Scientist: How does a small protein grip a surface that mixes charged helical side chains with a loop of prolines and greasy residues? It has to cover the nonpolar patches without stranding polar groups away from water. The target here is a Ner winged helix-turn-helix DNA-binding domain-containing protein from Pseudomonadota, and the binder is an 89-residue minibinder.

The target sequence is: MKNGNTIAFSVPKDAGKRREWIKYQLKIRGLSIAELAREHSASRQAVSTALVRSNPRWEHVIAEALDTTPNTLWPERYDPETLIPIPRKMLEAAV

The starting binder is: NSDYYGEKMLRLYEEVAEARKKALAGDESGLDKIEELLEEMAKDPKDEDVFYAGIEAYSSLMLIKKERPEFRERVEKLLAVLKEIMAQQ

Predicted structure:
């Protein structure tokens, strides 16, 4: 198996720039949010929620498609020591 | 009490983390343990605790693959097993 295109650039920290960067990274690999949604029998809207807010299931799908990990793409959504996604209830409680 | 977590989730988190540490140190028994944990997770793949442990296992296996090229082939087999478990969510 080839060693796919490893993401060489730092993931943008700005949420809007990061969303567009992720979509671009999918595009250059011949993928898209819509294609991932079809592959997983889900709506495009469901998968795209991960671009705007915590959604570990679709974060995992997107990260796998980019040959990286979810905590690399969304470090603020994951415990840096354990790599475990921060539960949405816990993130909301911290507000 | 909002800090009440399932014992299964906490155990899986700790055991995956310990196995990851061993494998990153070059100890292949860490991969033996991850395989054992995946077999356990496969028995209840729709369990929310299994899903979250699966996220940790995925990130752990990806890191091991990057840092330990000698384990790459075995890690890829374990990732394939994990992918099948996660697809059942």

Colleague: Every gain, loss or lack of change I describe is a computational estimate, and the structures are likewise computed rather than measured.

Scientist: Take L24E, in the binder's helix 1. Leu24 has no lasting contact with the target. What does a charge do there?

Colleague: It is computed to be neutral, so the starting design remains the current lead. Glu24 doesn't engage the target either. Contacts shift along binder helix 3, but this position is probably too remote to matter much.

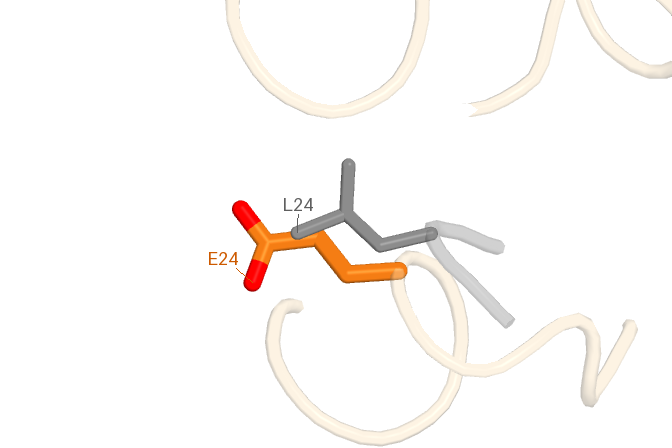
L24E has no target residue near enough to draw; in the close-ups, the old side chain is gray, the new one orange and target residues blue. In every panel, a dashed line is a polar contact in that particular model; the text follows the consensus of the predictions, so the two can differ.

Scientist: What about R20V? Arg20, also in helix 1, only grazes the target's Glu81 and Leu83.

Colleague: That mutant is far less likely to bind, by the model, and is set aside. It can't be placed reliably on the target. A long, positive side chain may be useful near Glu81, though such faint contacts don't explain so large a loss.

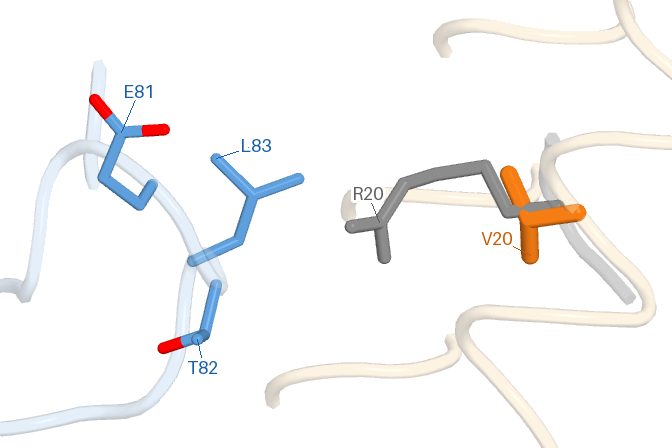
R20V is overlaid on the earlier design's pose, beside target Glu81, Thr82 and Leu83.

Scientist: Tyr13 in helix 1 rests against the target's Ile84. What happens with Y13G?

Colleague: It is predicted to stabilize the complex greatly, and this mutant becomes the current lead. Gly13 hardly reaches Ile84, but the binder's Tyr5 now lies against target Ile84 and Pro87 and hydrogen-bonds to the backbone of Pro85. The bulky ring at 13 may have been keeping that target loop from settling against the binder.

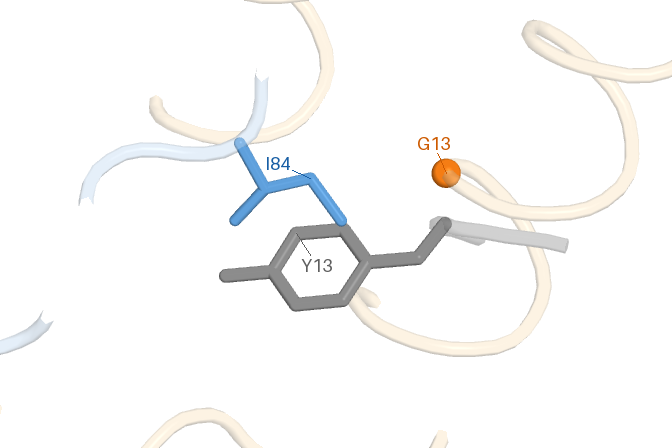
Y13G is shown next to target Ile84.

Scientist: In that design, the binder's nearby Met9 also touches target Ile84. How does M9W fare?

Colleague: It is computed to be strongly unfavorable, so methionine stays. Trp9 still meets Ile84, but binder Tyr5 loses both its contact with that residue and its hydrogen bond to target Pro85. The large indole probably crowds the arrangement around the loop.

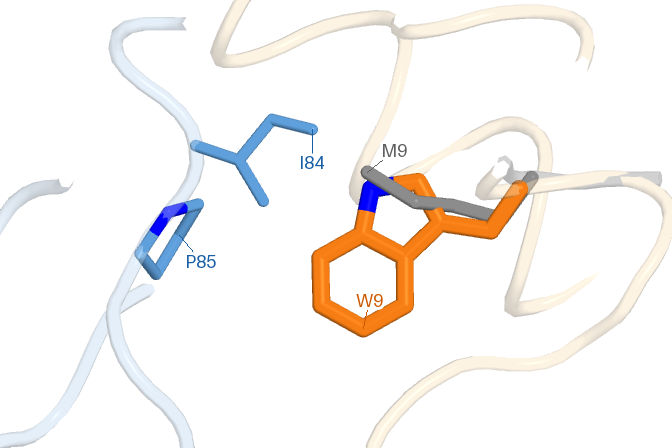
M9W is shown with target Ile84 and Pro85.

Scientist: Over in helix 3, Ser59 sits against the target's Thr69 and Leu83. What does S59H do?

Colleague: By the model, the mutant is about as likely to bind as the current lead, which keeps its serine. His59 adds contacts with target Pro70, Asn71 and Tyr78, and hydrogen-bonds to the Asn71 side chain and the backbones of Asn71 and Leu83. Those bonds may only repay the cost of fitting in a larger group and stripping water from it.

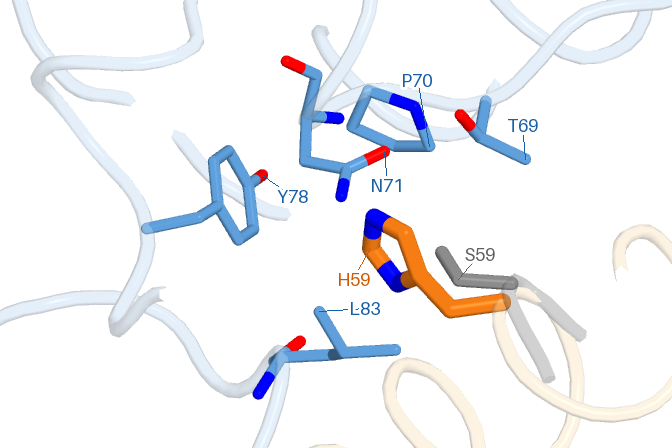
S59H is shown among target Thr69, Pro70, Asn71, Tyr78 and Leu83.

Scientist: Its neighbor Tyr58 lies against target His60, Glu64, Thr69 and Pro70, and hydrogen-bonds to the backbone of Thr68. What if Y58F removes the hydroxyl?

Colleague: That is predicted to destabilize the complex, and it isn't kept. Phe58 preserves the ring's contacts but cannot form the hydrogen bond, which suggests that the hydroxyl contributes in its own right.

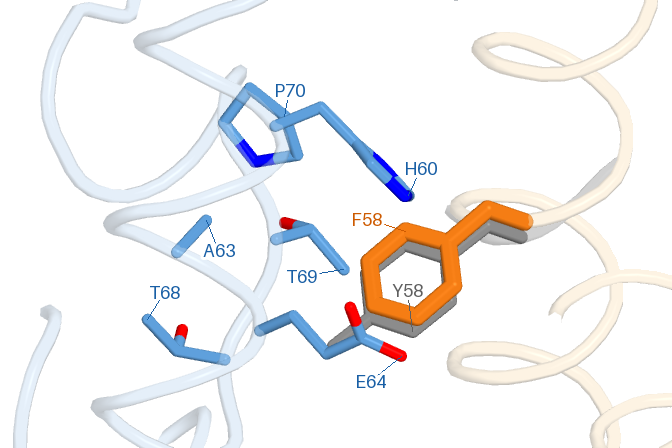
Y58F is shown with target His60, Glu64, Thr68, Thr69 and Pro70.

Scientist: And Y5D? Tyr5, in a binder loop, covers target Ile84, Pro85 and Pro87, with that backbone bond to Pro85.

Colleague: The mutant is less likely to bind, by the model, so Tyr5 stays. Asp5 makes no persistent contact, and binder Met9 comes away from target Ile84. A short, charged side chain presumably prefers water to this nonpolar stretch, whereas an aromatic ring sits well against prolines.

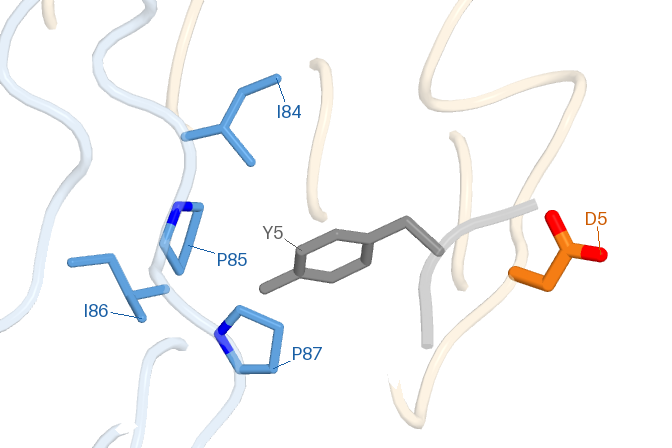
Y5D is shown beside target Ile84, Pro85, Ile86 and Pro87.

Scientist: Suppose Y58N puts a small amide in place of the tyrosine that spans target His60 to Pro70 and bonds to Thr68?

Colleague: The predicted result is a large destabilization, and the current lead stands. Asn58 touches only the target's His60. It can form hydrogen bonds in principle, but seems too short to reach Thr68 or cover the surface beneath the ring.

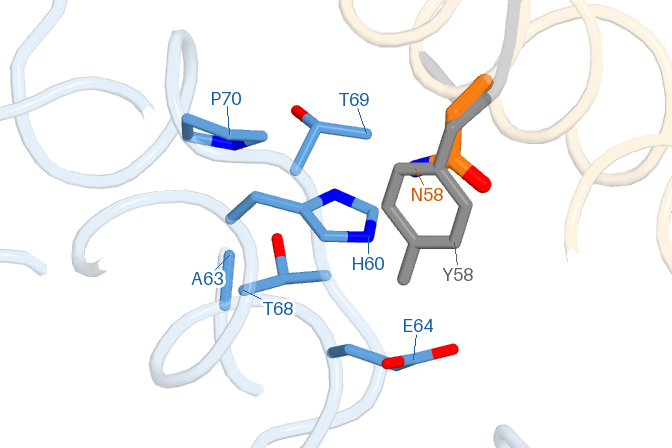
Y58N is shown with target His60, Glu64, Thr68, Thr69 and Pro70.

Scientist: Glu14, in helix 1, has no regular partner on the target. What comes of E14Y?

Colleague: It is computed to be favorable, making Y13G+E14Y the current lead. Tyr14 has no consistent target contact either, although binder Phe51 picks up target Pro56. The contacts don't really explain the gain; an indirect effect on the binder's shape is one possibility.

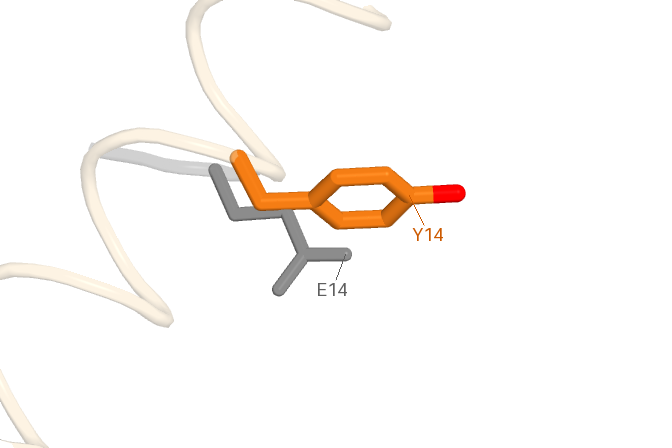
E14Y is shown with no target residue close enough to draw.

Scientist: How does Y58F behave in this background? Binder Tyr58 still has the same ring contacts and its bond to target Thr68.

Colleague: Again the mutant is less likely to bind, by the model, and tyrosine is retained. Phe58 touches target His60, Thr69 and Pro70, but lacks the hydrogen bond and now the Glu64 contact too. A loss in both backgrounds strengthens the case for the hydroxyl.

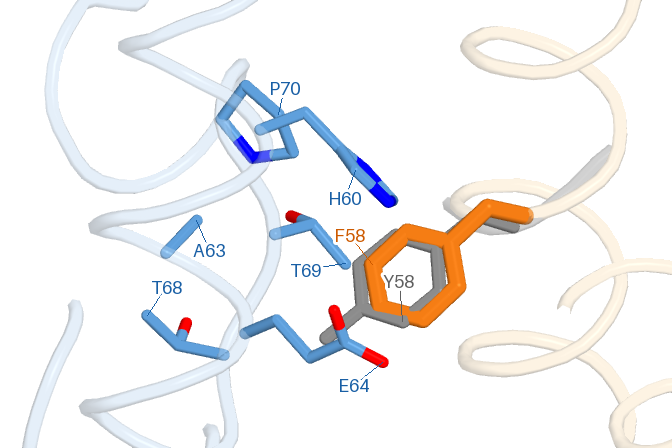
Y58F is shown near target His60, Ala63, Glu64, Thr68, Thr69 and Pro70.

Scientist: Binder Ser59 now hydrogen-bonds to target Asn71, besides touching Thr69 and Leu83. What about S59L?

Colleague: It is predicted to destabilize the complex severely, and is dropped. Leu59 reaches the same target residues that histidine does, but without hydrogen bonds, and the binder's Phe51, Ile55 and Glu56 all give up some contact. I infer that added bulk here covers polar groups, and leucine offers them nothing in return.

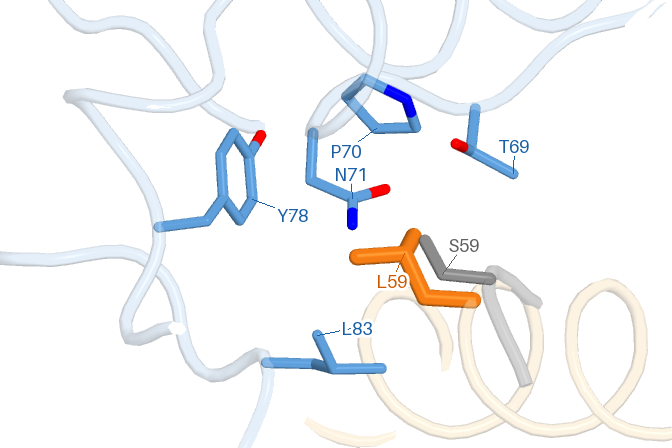
S59L is shown among target Thr69, Pro70, Asn71, Tyr78 and Leu83.

Scientist: Gly13 in helix 1 just brushes the target's Ile84. What does G13N change?

Colleague: That mutation is computed to be highly unfavorable, so glycine stays. Asn13 presses on Ile84, while the binder's Tyr5 and Met9 both lose touch with it. As with tyrosine at 13, the side chain appears to occupy room that the target loop needs.

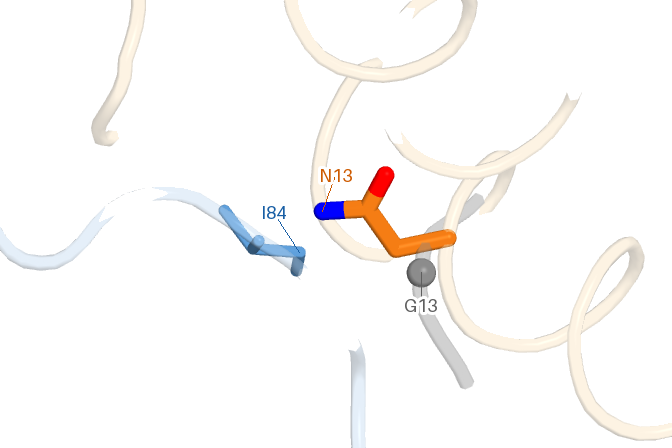
G13N is shown next to target Ile84.

Scientist: Y58S keeps a hydroxyl but removes the ring that lies on target His60, Glu64, Thr69 and Pro70. How does it compare?

Colleague: By the model, it is less likely to bind than the current lead, and isn't adopted. Ser58 only skims target His60, so the hydroxyl probably needs the ring to carry it out to Thr68. The contacts don't explain why serine's penalty is milder than asparagine's, and the backgrounds differ.

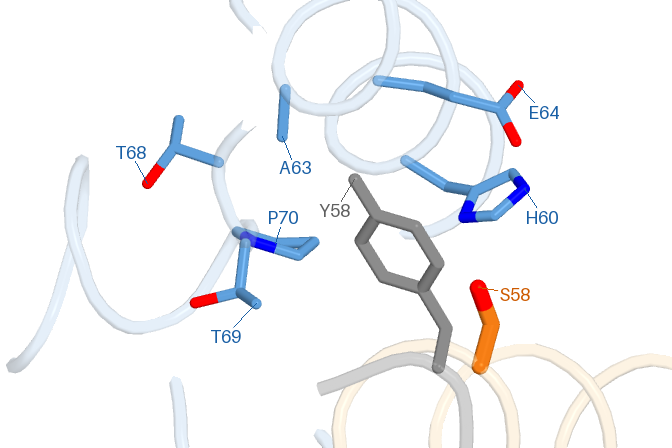
Y58S is shown with target His60, Glu64, Thr68, Thr69 and Pro70.

Scientist: And the reverse swap next door, S59Y? That serine touches target Thr69 and Leu83 and bonds to Asn71.

Colleague: The mutant is far less likely to bind, by the model, so serine remains. No dependable bound arrangement emerges, which leaves no new contacts to interpret. Given that histidine is tolerated, tyrosine may simply be too long to fit its polar tip into this space.

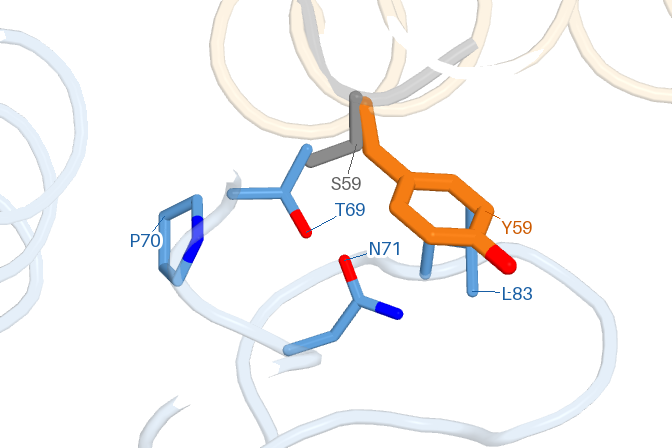
S59Y is overlaid on the earlier design's pose, with target Thr69, Pro70, Asn71 and Leu83.

Scientist: The binder's Ser60, further along helix 3, makes only glancing contact with target Leu83. What does S60M give?

Colleague: It is computed to be unfavorable, and the current lead is unchanged. Met60 reaches target Thr82 and Leu83, but binder Glu56 loses Thr82 and binder Phe51 loses target Pro56. The new packing seems to come at the expense of the existing fit.

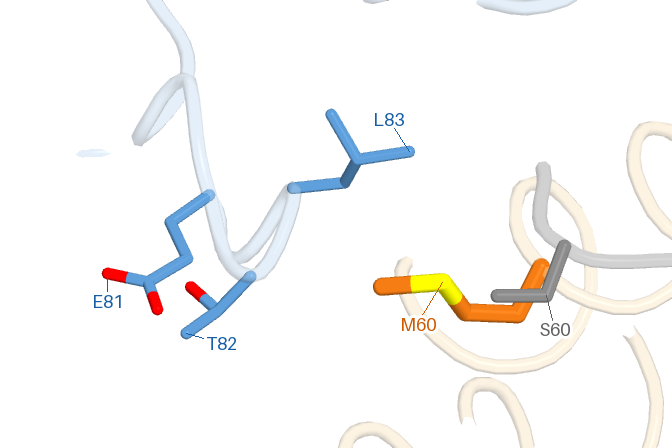
S60M is shown beside target Glu81, Thr82 and Leu83.

Scientist: Ile55 in helix 3 nestles against the target's Pro56 and Pro85. What about I55Y?

Colleague: It is predicted to destabilize the complex sharply, so isoleucine is kept. Tyr55 holds both prolines and adds target Arg57 and His60. However, binder Tyr5 loses its hydrogen bond to Pro85, and binder Phe51 and Ser59 part from target Pro56 and Leu83, respectively. The larger ring may act as a wedge between the surfaces.

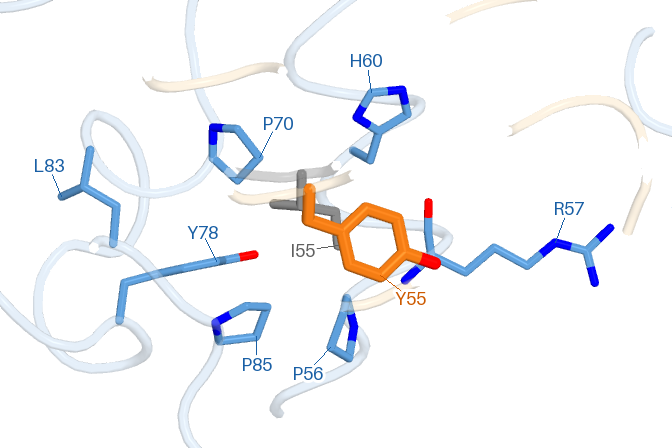
I55Y is shown with target residues including Pro56, Arg57, His60 and Pro85.

Scientist: Glu56, on the same binder helix, lies against target Thr82, Leu83 and Ile84. How does E56V do?

Colleague: It is computed to be strongly favorable and joins the current lead. Val56 touches only Ile84, but binder helix 1 engages the loop: Tyr14 meets target Ile84, Ala17 meets Thr82, and Arg20 hydrogen-bonds to the Thr82 backbone. Binder Met9, Phe51 and Ile55 lose some packing. Replacing a carboxylate with a compact nonpolar group probably avoids burying a charge and lets the loop settle closer to helix 1.

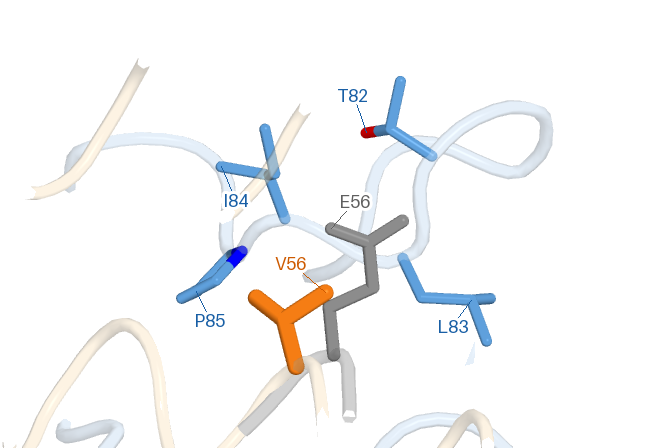
E56V is shown with target Thr82, Leu83, Ile84 and Pro85.

Scientist: With that valine in place, binder Ser59 touches just the target's Thr69. What does S59N do?

Colleague: The predicted stability is essentially unchanged, so serine stays. Asn59 contacts target Pro70, Asn71 and Leu83 and hydrogen-bonds to the Leu83 backbone. Like histidine, it seems to offset its extra size by satisfying a polar group.

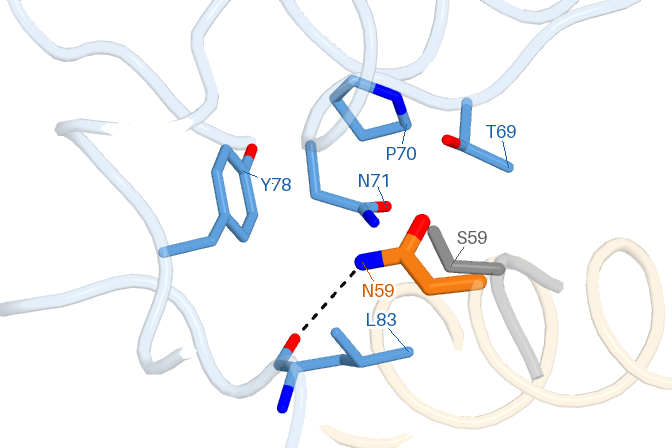
S59N is shown among target Thr69, Pro70, Asn71, Tyr78 and Leu83.

Scientist: Which design ranks best overall?

Colleague: Y13G+E14Y+E56V, which is far more likely to bind than the starting design, by the model, and has a confidently predicted interface.

Its sequence is: NSDYYGEKMLRLGYEVAEARKKALAGDESGLDKIEELLEEMAKDPKDEDVFYAGIVAYSSLMLIKKERPEFRERVEKLLAVLKEIMAQQ

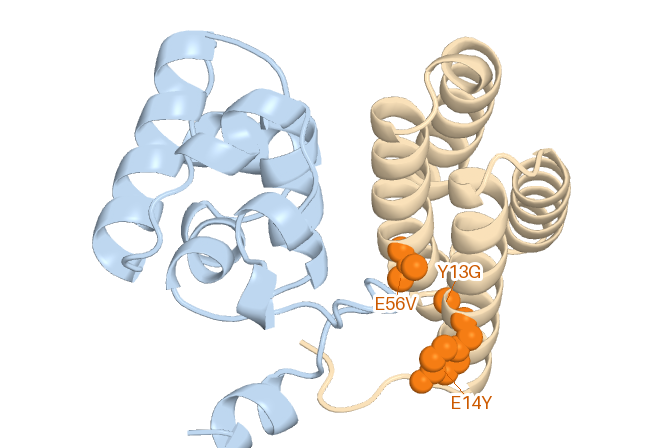
The whole final complex is shown with the target pale blue, the binder pale orange and the side chains that differ from the start as orange spheres.

Scientist: So what does this target want from a binder?

Colleague: The predictions favor a roomy, largely nonpolar cradle for the target loop from Glu81 to Pro87. On the binder, that means glycine at 13 to leave space, compact Val56, and Tyr5 to cover the prolines and bond to the backbone. Tyr14 lies alongside the loop, and Arg20 reaches the backbones of target Glu81 and Thr82.

Across the rest of the site, they favor binder Ile55 against target Pro56 and His60, and binder Tyr58, with its ring for packing and its hydroxyl for the backbone of target Thr68. Binder position 59 suits a polar residue of modest size, with serine, asparagine and histidine faring about equally.

They disfavor extra bulk at binder positions 9, 13, 55 and 60, leucine or tyrosine at 59, acidic residues at 5 and 56, and shortening Arg20 or Tyr58. Several larger side chains touch more of the target while weakening predicted binding, so the predictions favor residues that fit their own space and let their neighbors fit too.